Designing a nanobody against a Bacillaceae DUF2493 protein

A protein surface that mixes charged side chains, exposed backbone and small nonpolar patches poses an awkward problem. A binder must compensate for the water it strips from polar groups while fitting closely against the hydrocarbon between them. The site considered here, on a DUF2493 domain-containing protein from Bacillaceae, spread this mixture over helices, strands and loops.

The target sequence, possibly one domain of the protein, was: MVRVIIAGSRTFKDYDLLERETIDFLKDYRPSQVEVVSGTAEGADLLGEEFAKKKGCKIKRFFPNWDNLGKTAGYIRNGEMARYADKCIVFWNCISRGSEQMINIATREGLDLKVVKY

The starting nanobody, 126 residues long, was: QVQLQESGGGLVQAGGSLRLSCAASGNGYYINSMGWYRQAPGKERELVASITTRDVAIYADSVKGRFTISRDNAKNTVYLQMNSLKPEDTAVYYCAAVARERPPDPGDPGPRERYWGQGTQVTVSS

Predicted complex (target, then binder):
Amino acid sequence: MVRVIIAGSRTFKDYDLLERETIDFLKDYRPSQVEVVSGTAEGADLLGEEFAKKKGCKIKRFFPNWDNLGKTAGYIRNGEMARYADKCIVFWNCISRGSEQMINIATREGLDLKVVKY
Amino acid sequence: QVQLQESGGGLVQAGGSLRLSCAASGNGYYINSMGWYRQAPGKERELVASITTRDVAIYADSVKGRFTISRDNAKNTVYLQMNSLKPEDTAVYYCAAVARERPPDPGDPGPRERYWGQGTQVTVSS
């Protein structure tokens, strides 16, 4: 099972771009071999879940622990995802700090990382 | 096994430059990323810079604007260009690679592991 994080800005709405770039990024795998890893945020995370449902991929969700970790919950959740996954694709408006952080974490952890700037 | 061979360390005056090189070898492995860590006496090893096979690079705050990481895909080699060196940059610099063994089934990748070089001394005199 190849595990791919699909992440990006909370305002990302372009499903067609996500689908095209993610199909290319995963071109060596059948959908049955893919588990989409979602941080459950709005925007790119949820569109990534939609991609998984439409293509028949498995979904693994990581929920931030807002109640116990407050503002650092998203950062910690992103680290958990990076340690779990094999690949990461980020749709980034070049402004979002959360997406930039995901890029930095994935780079440090040595994931196969693709950044799609829009 | 992934083996890493560093070169390019040495003694340099403050304000000077050095270029570190690291070549990776390992039959049967894929290298996901390569980078540089450093360790000064009495301190913990810290990340300096890292780069992926898709040329996404990150840097420690203390070296941004002075150091540049680059890679040569054809040779599995990374370089660290270190400009405007300061005495605080004095450390043993370790090449690191994150790699995995080439799996029999590409849909079932094995675990990622981090491999280390032997280290090269960089000394910056005031």

Residues are numbered sequentially along each chain, not by an antibody scheme. All structures and changes in binding described here came from computation, and none was measured.

In the starting model, the binder's CDR2 rested on the target helix bearing T107 and the strand beyond it, where binder R54 formed a salt bridge with target D112. CDR1 met target G110, while the long CDR3 reached target D86 and hydrogen-bonded to several stretches of backbone. This design began as the current lead, the best so far, from which each variant was made and against which it was judged.

The first variant, N32D/S33Y/V56A, brought a large predicted loss. Binder N32 had hydrogen-bonded to the backbone of target G110, binder S33 had grazed target T107 and G110, and binder V56 had rested on target L113 and V115. The variant could not be placed reliably, so its contacts were unknown. Aspartate lacks asparagine's hydrogen-bond donor, tyrosine needs far more room than serine, and alanine covers less surface than valine, so any of the three could have contributed.

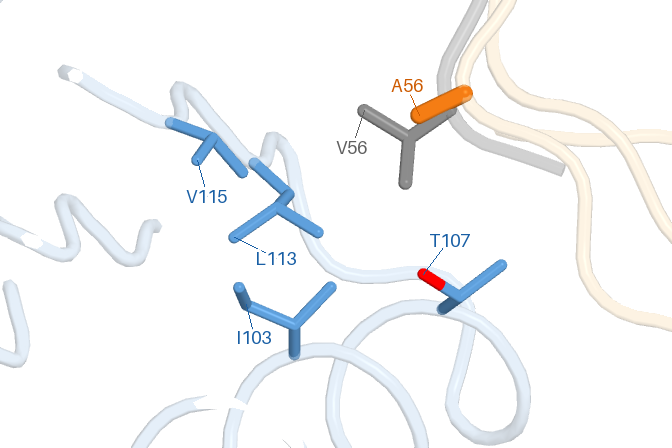
Binder V56A is overlaid on the earlier pose near target I103, T107, L113 and V115, with the old side chain gray, the new one orange and target residues blue. Each close-up shows one of several predicted models, with close polar atoms joined by dashes; the description keeps to bonds found in a majority of the models.

R100K/D105H/R112H made the nanobody much less likely to bind, by the model. In CDR3, R100 had formed a salt bridge with target D86, and D105 had brushed target Q33. Binder R112 had hydrogen-bonded to the backbone of target A82, A85 and E109 while lying against L111. No dependable pose emerged. Histidine cannot match arginine's reach or its spread of donors, which offered one plausible explanation.

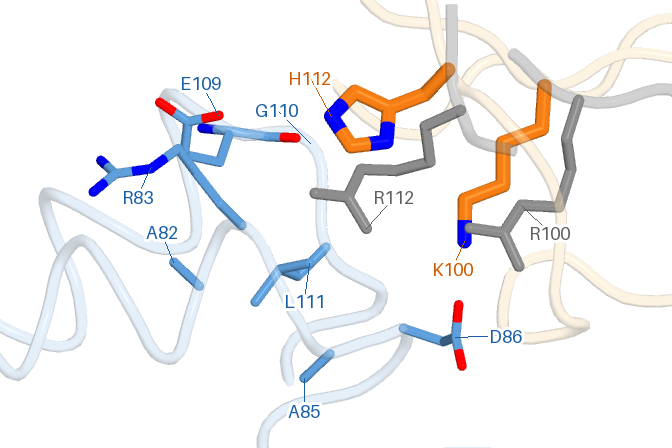
Binder R112H and R100K are shown with target A82, A85, D86, E109 and L111.

For R100Q/R114L, the predicted loss was also large. These CDR3 replacements removed the charge that had paired with target D86 and the side chain that had hydrogen-bonded to the backbone of target R108. The model settled on no clear arrangement, and the cost of the two changes could not be separated.

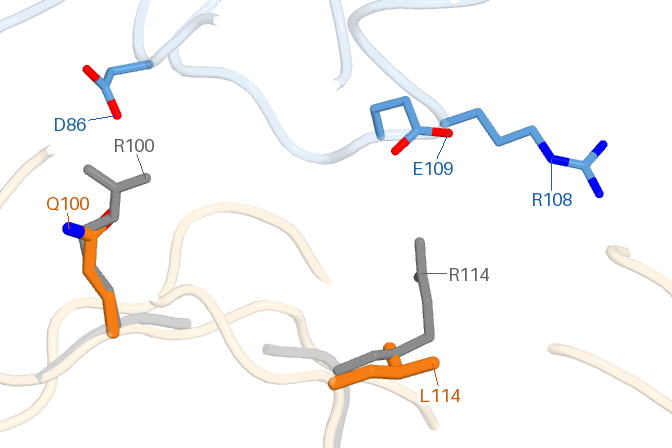
Binder R114L and R100Q are laid onto the earlier pose beside target D86, R108 and E109.

V56M/R100N/R112T gave a large predicted loss. It lengthened the CDR2 side chain facing target L113 and V115, and exchanged two CDR3 arginines for short, neutral residues. The resulting pose was uncertain, but asparagine could not supply a salt bridge to target D86, and threonine was probably too short to span the backbone groups that binder R112 had joined.

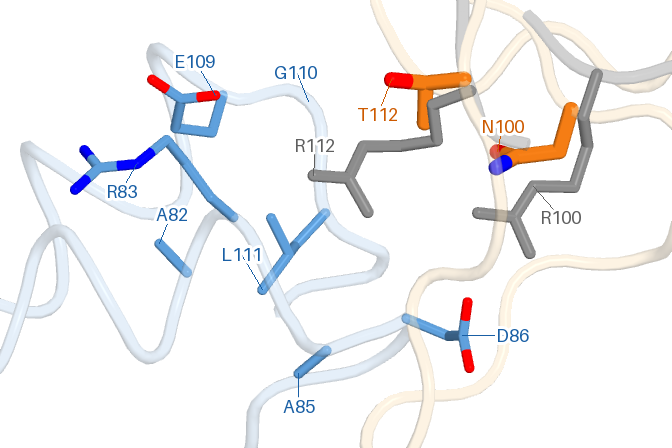
Binder R112T and R100N appear on the earlier pose with target A82, A85, D86, E109 and L111.

The single replacement G107A produced a predicted gain. This CDR3 glycine had made a backbone-to-backbone hydrogen bond with target M1. Alanine kept it, added one with target V2, and nestled against target Y29 and Q33. Its methyl group probably filled a small space, and its more restricted backbone may have helped align the loop with the target's N-terminus. This variant became the current lead.

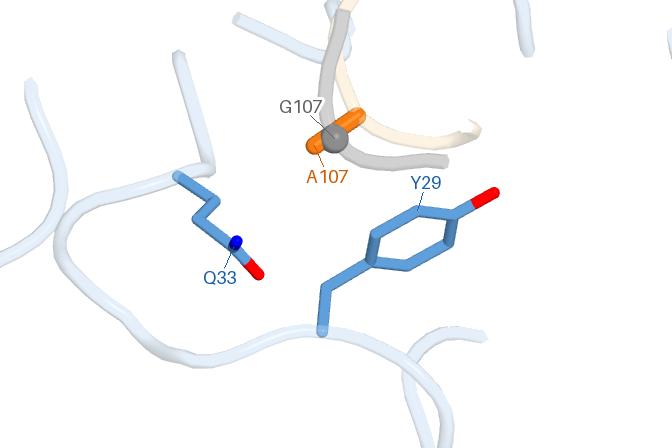
Binder G107A is shown next to target Y29 and Q33.

With D55G/P103T/E113P, binding became far less likely, by the model. Neither D55 in CDR2 nor P103 and E113 in CDR3 had touched the target consistently, and the variant had no trustworthy pose, so contacts did not explain the result. Adding or removing glycine and proline changes which shapes a backbone can adopt, and the loops may have been distorted.

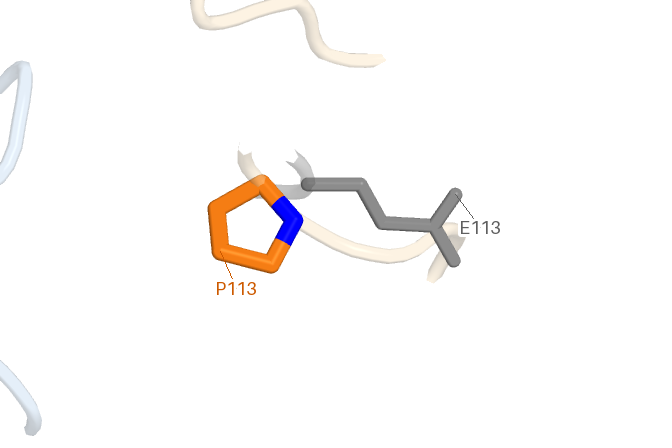
Binder E113P is overlaid on the earlier pose, with no target residue near enough to draw.

S50I/I58V/R112Y led to a large predicted loss. In CDR2, S50 had skimmed target T107 and I58 had leaned on target N104 and T107. The nanobody now sat differently, with I50 against target W92 and C94, V58 against target V115 and K117, and Y112 against target R97. These contacts apparently did not make up for the original arrangement, including the hydrogen bonds from binder R112.

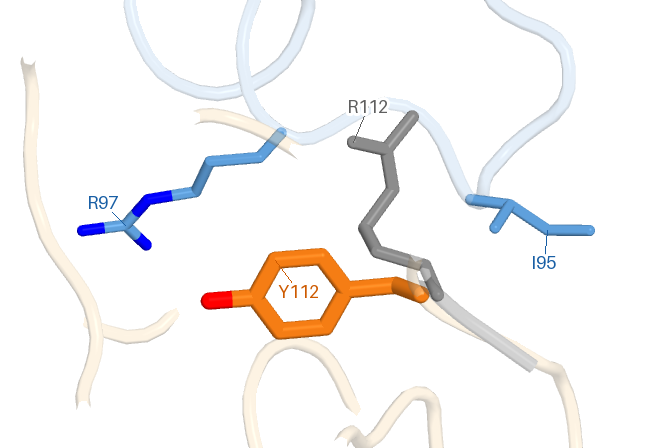
Binder R112Y is shown near target I95 and R97, with the old binder laid onto the new pose.

D108N left predicted binding essentially unchanged. The CDR3 aspartate had only grazed target M1, whereas asparagine, whose amide can donate as well as accept, hydrogen-bonded to its backbone. Such a bond may be worth little more than the bond to water it displaces. The current lead retained D108.

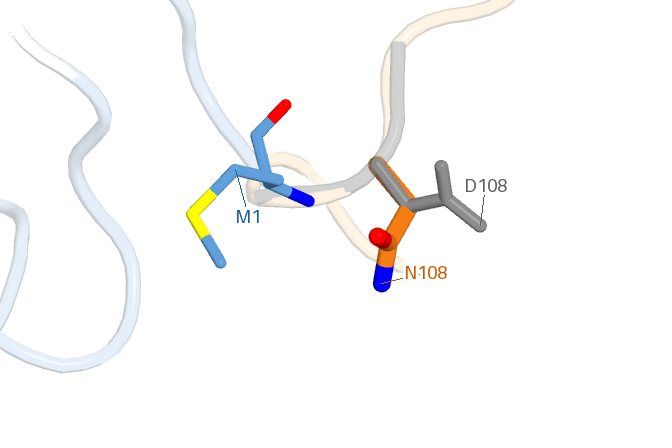
Binder D108N is shown beside target M1.

The CDR2 pair R54L/V56A resulted in a large predicted loss. Leucine preserved the arginine's contacts with target F25 and K114 and added L113, but gave up the salt bridge with target D112. Alanine scarcely reached target L113 and V115, which valine had covered. Removing a positive charge near target K87 evidently did not offset the lost ion pair, the thinner packing, or both.

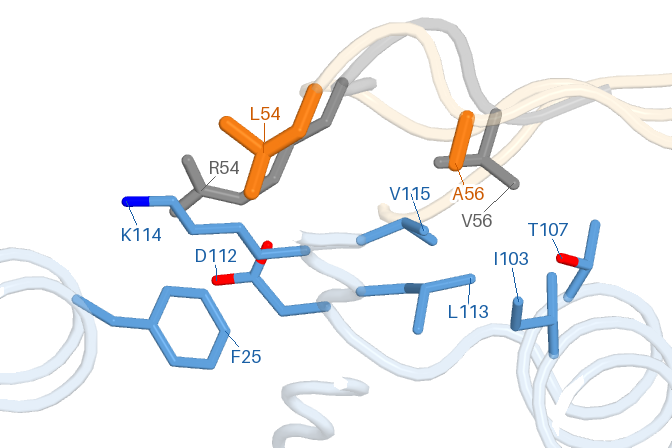
Binder R54L and V56A are shown with target F25, D112, L113, K114 and V115.

S33T/P103T was more likely to bind, by the model. Where the CDR1 serine had lightly touched target T107 and G110, threonine hydrogen-bonded to the backbone of T107, perhaps because its branched side chain held the hydroxyl in position. Binder residue 103 had no steady contact before or after. The contacts pointed toward T33, although neither replacement was tested alone, and both entered the current lead.

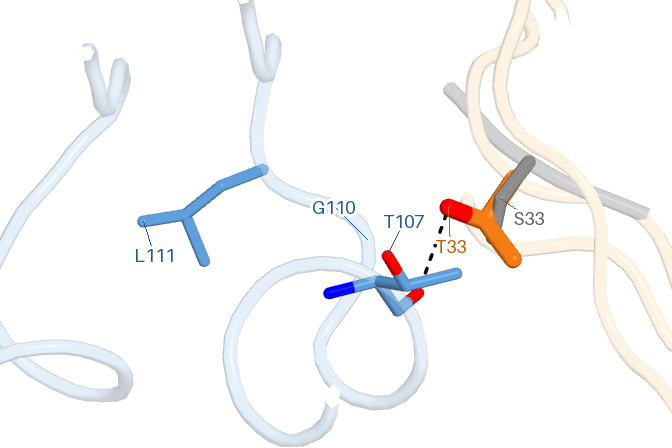
Binder S33T is shown near target T107, G110 and L111.

A107I/R114Q registered a predicted loss. The pose changed, and binder residue 107 left target M1, V2, Y29 and Q33 to lie against E100 and N104. Binder Q114 made no lasting contact, whereas arginine had bonded to the backbone of target R108. Isoleucine may have been too bulky for alanine's niche, but the missing arginine could also have allowed the shift.

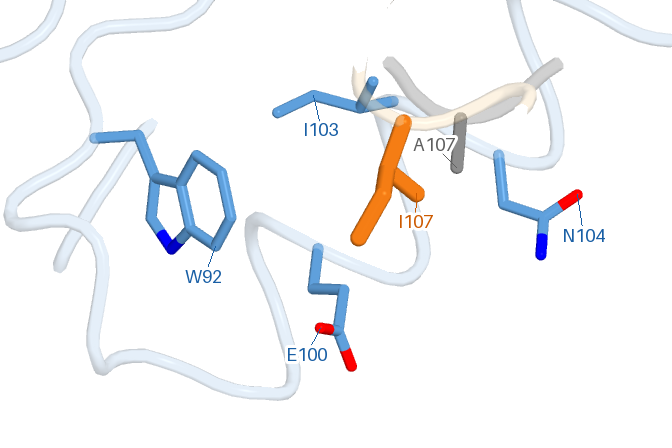
Binder A107I is shown with target W92, E100, I103 and N104, with the old binder laid onto the new pose.

S50P/R102P/D108N yielded a predicted gain. Proline's nonpolar ring settled against target T107, which serine had hardly reached. Binder N108 bonded to the backbone of target M1, while binder residue 102 remained without a steady partner. Elsewhere, binder R54 gained a hydrogen bond to the backbone of target L113, binder V56 lost target V115, and binder R100 lost its salt bridge with target D86. Since D108N alone had been neutral earlier, one or both prolines probably contributed. All three replacements were carried forward.

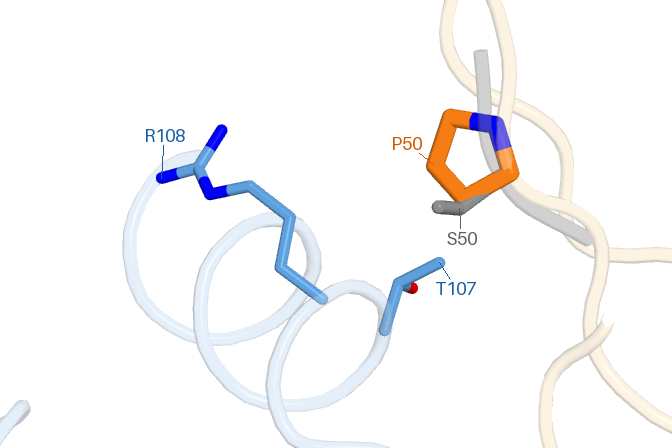
Binder S50P is shown beside target T107 and R108.

By the model, T52N/A107T/R112T was much less likely to bind. It altered binder T52, which had pressed against target T107, along with the alanine beside target Y29 and Q33 and the arginine bonded to target A82, A85 and E109. No reliable pose remained. The loss fitted the earlier results at binder position 112, though the other replacements may have added to it.

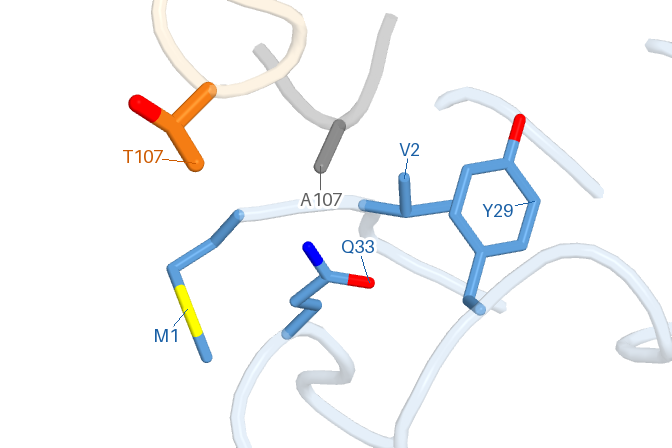
Binder A107T is overlaid on the earlier pose among target M1, V2, Y29 and Q33.

P50S/N108D/G110P came out as a predicted loss. The two reversions loosened the contact with target T107 and removed the side-chain hydrogen bond to target M1. Binder residue 110 had no consistent contact as either glycine or proline. Binder V56 regained target V115 and binder R100 paired with target D86 again, without rescuing the variant. This supported a role for binder P50, although the new CDR3 proline might also have strained its loop.

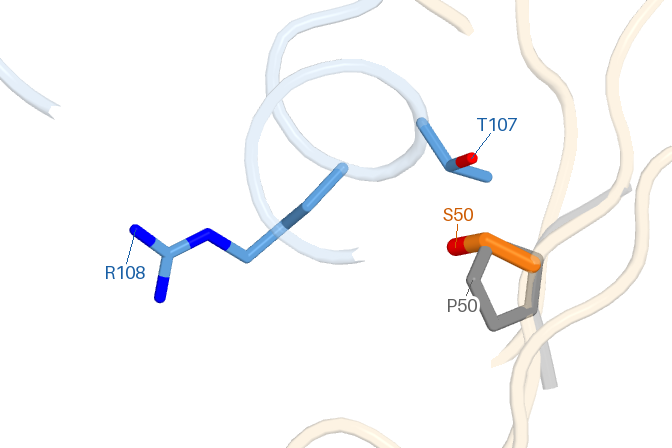
Binder P50S is shown with target T107 and R108.

Y30I made no appreciable difference to predicted binding. Neither side chain at this CDR1 position engaged the target steadily, which probably explained the tolerance. The current lead kept its tyrosine.

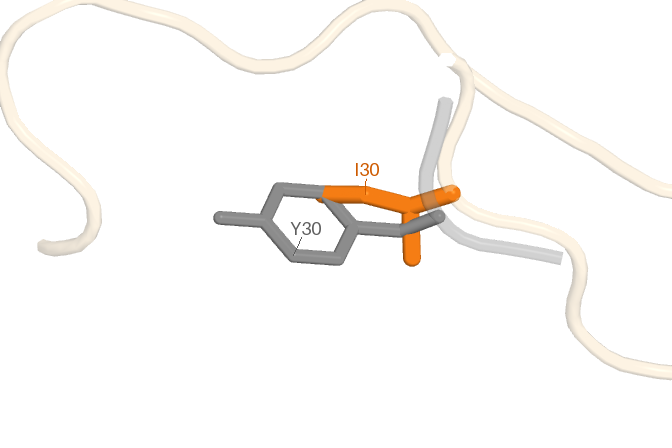
Binder Y30I is shown with no target residue close enough to draw.

The best design overall carried S33T/S50P/R102P/P103T/G107A/D108N. By the model, it was far more likely to bind than the starting nanobody, and its interface was predicted with confidence.

Its sequence was: QVQLQESGGGLVQAGGSLRLSCAASGNGYYINTMGWYRQAPGKERELVAPITTRDVAIYADSVKGRFTISRDNAKNTVYLQMNSLKPEDTAVYYCAAVAREPTPDPANPGPRERYWGQGTQVTVSS

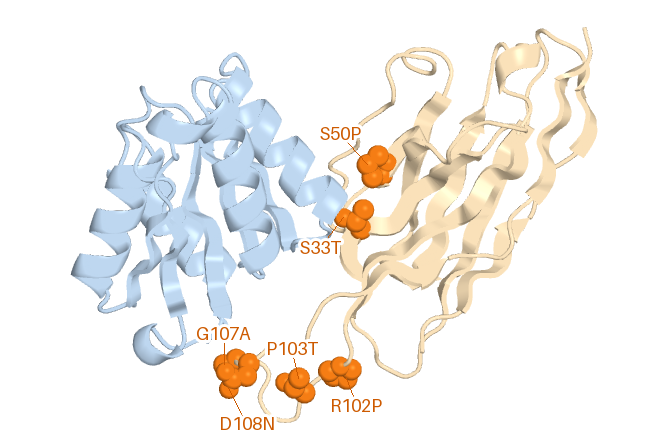
The whole final complex is shown with the target pale blue, the binder pale orange and side chains that differ from the start as orange spheres.

Taken together, the predictions favored a binder that hydrogen-bonded to this target's exposed backbone. Long arginine donors served at binder positions 112 and 114, and a compact threonine at 33. Every variant lacking R112 showed a large predicted loss, although that residue was never replaced alone. Binder R54 combined backbone bonding with packing and a salt bridge to target D112, whereas the salt bridge to target D86 appeared dispensable.

For packing, the predictions favored modest, closely fitting side chains: most clearly alanine at binder position 107, and more tentatively proline at 50 and valine at 56, with T52 and I58 retained against the target helix. With the caution that the losses all involved several replacements, they argued against giving up the arginines at 54, 112 and 114, enlarging A107, shrinking V56, or assuming that loop residues without target contacts could be changed freely.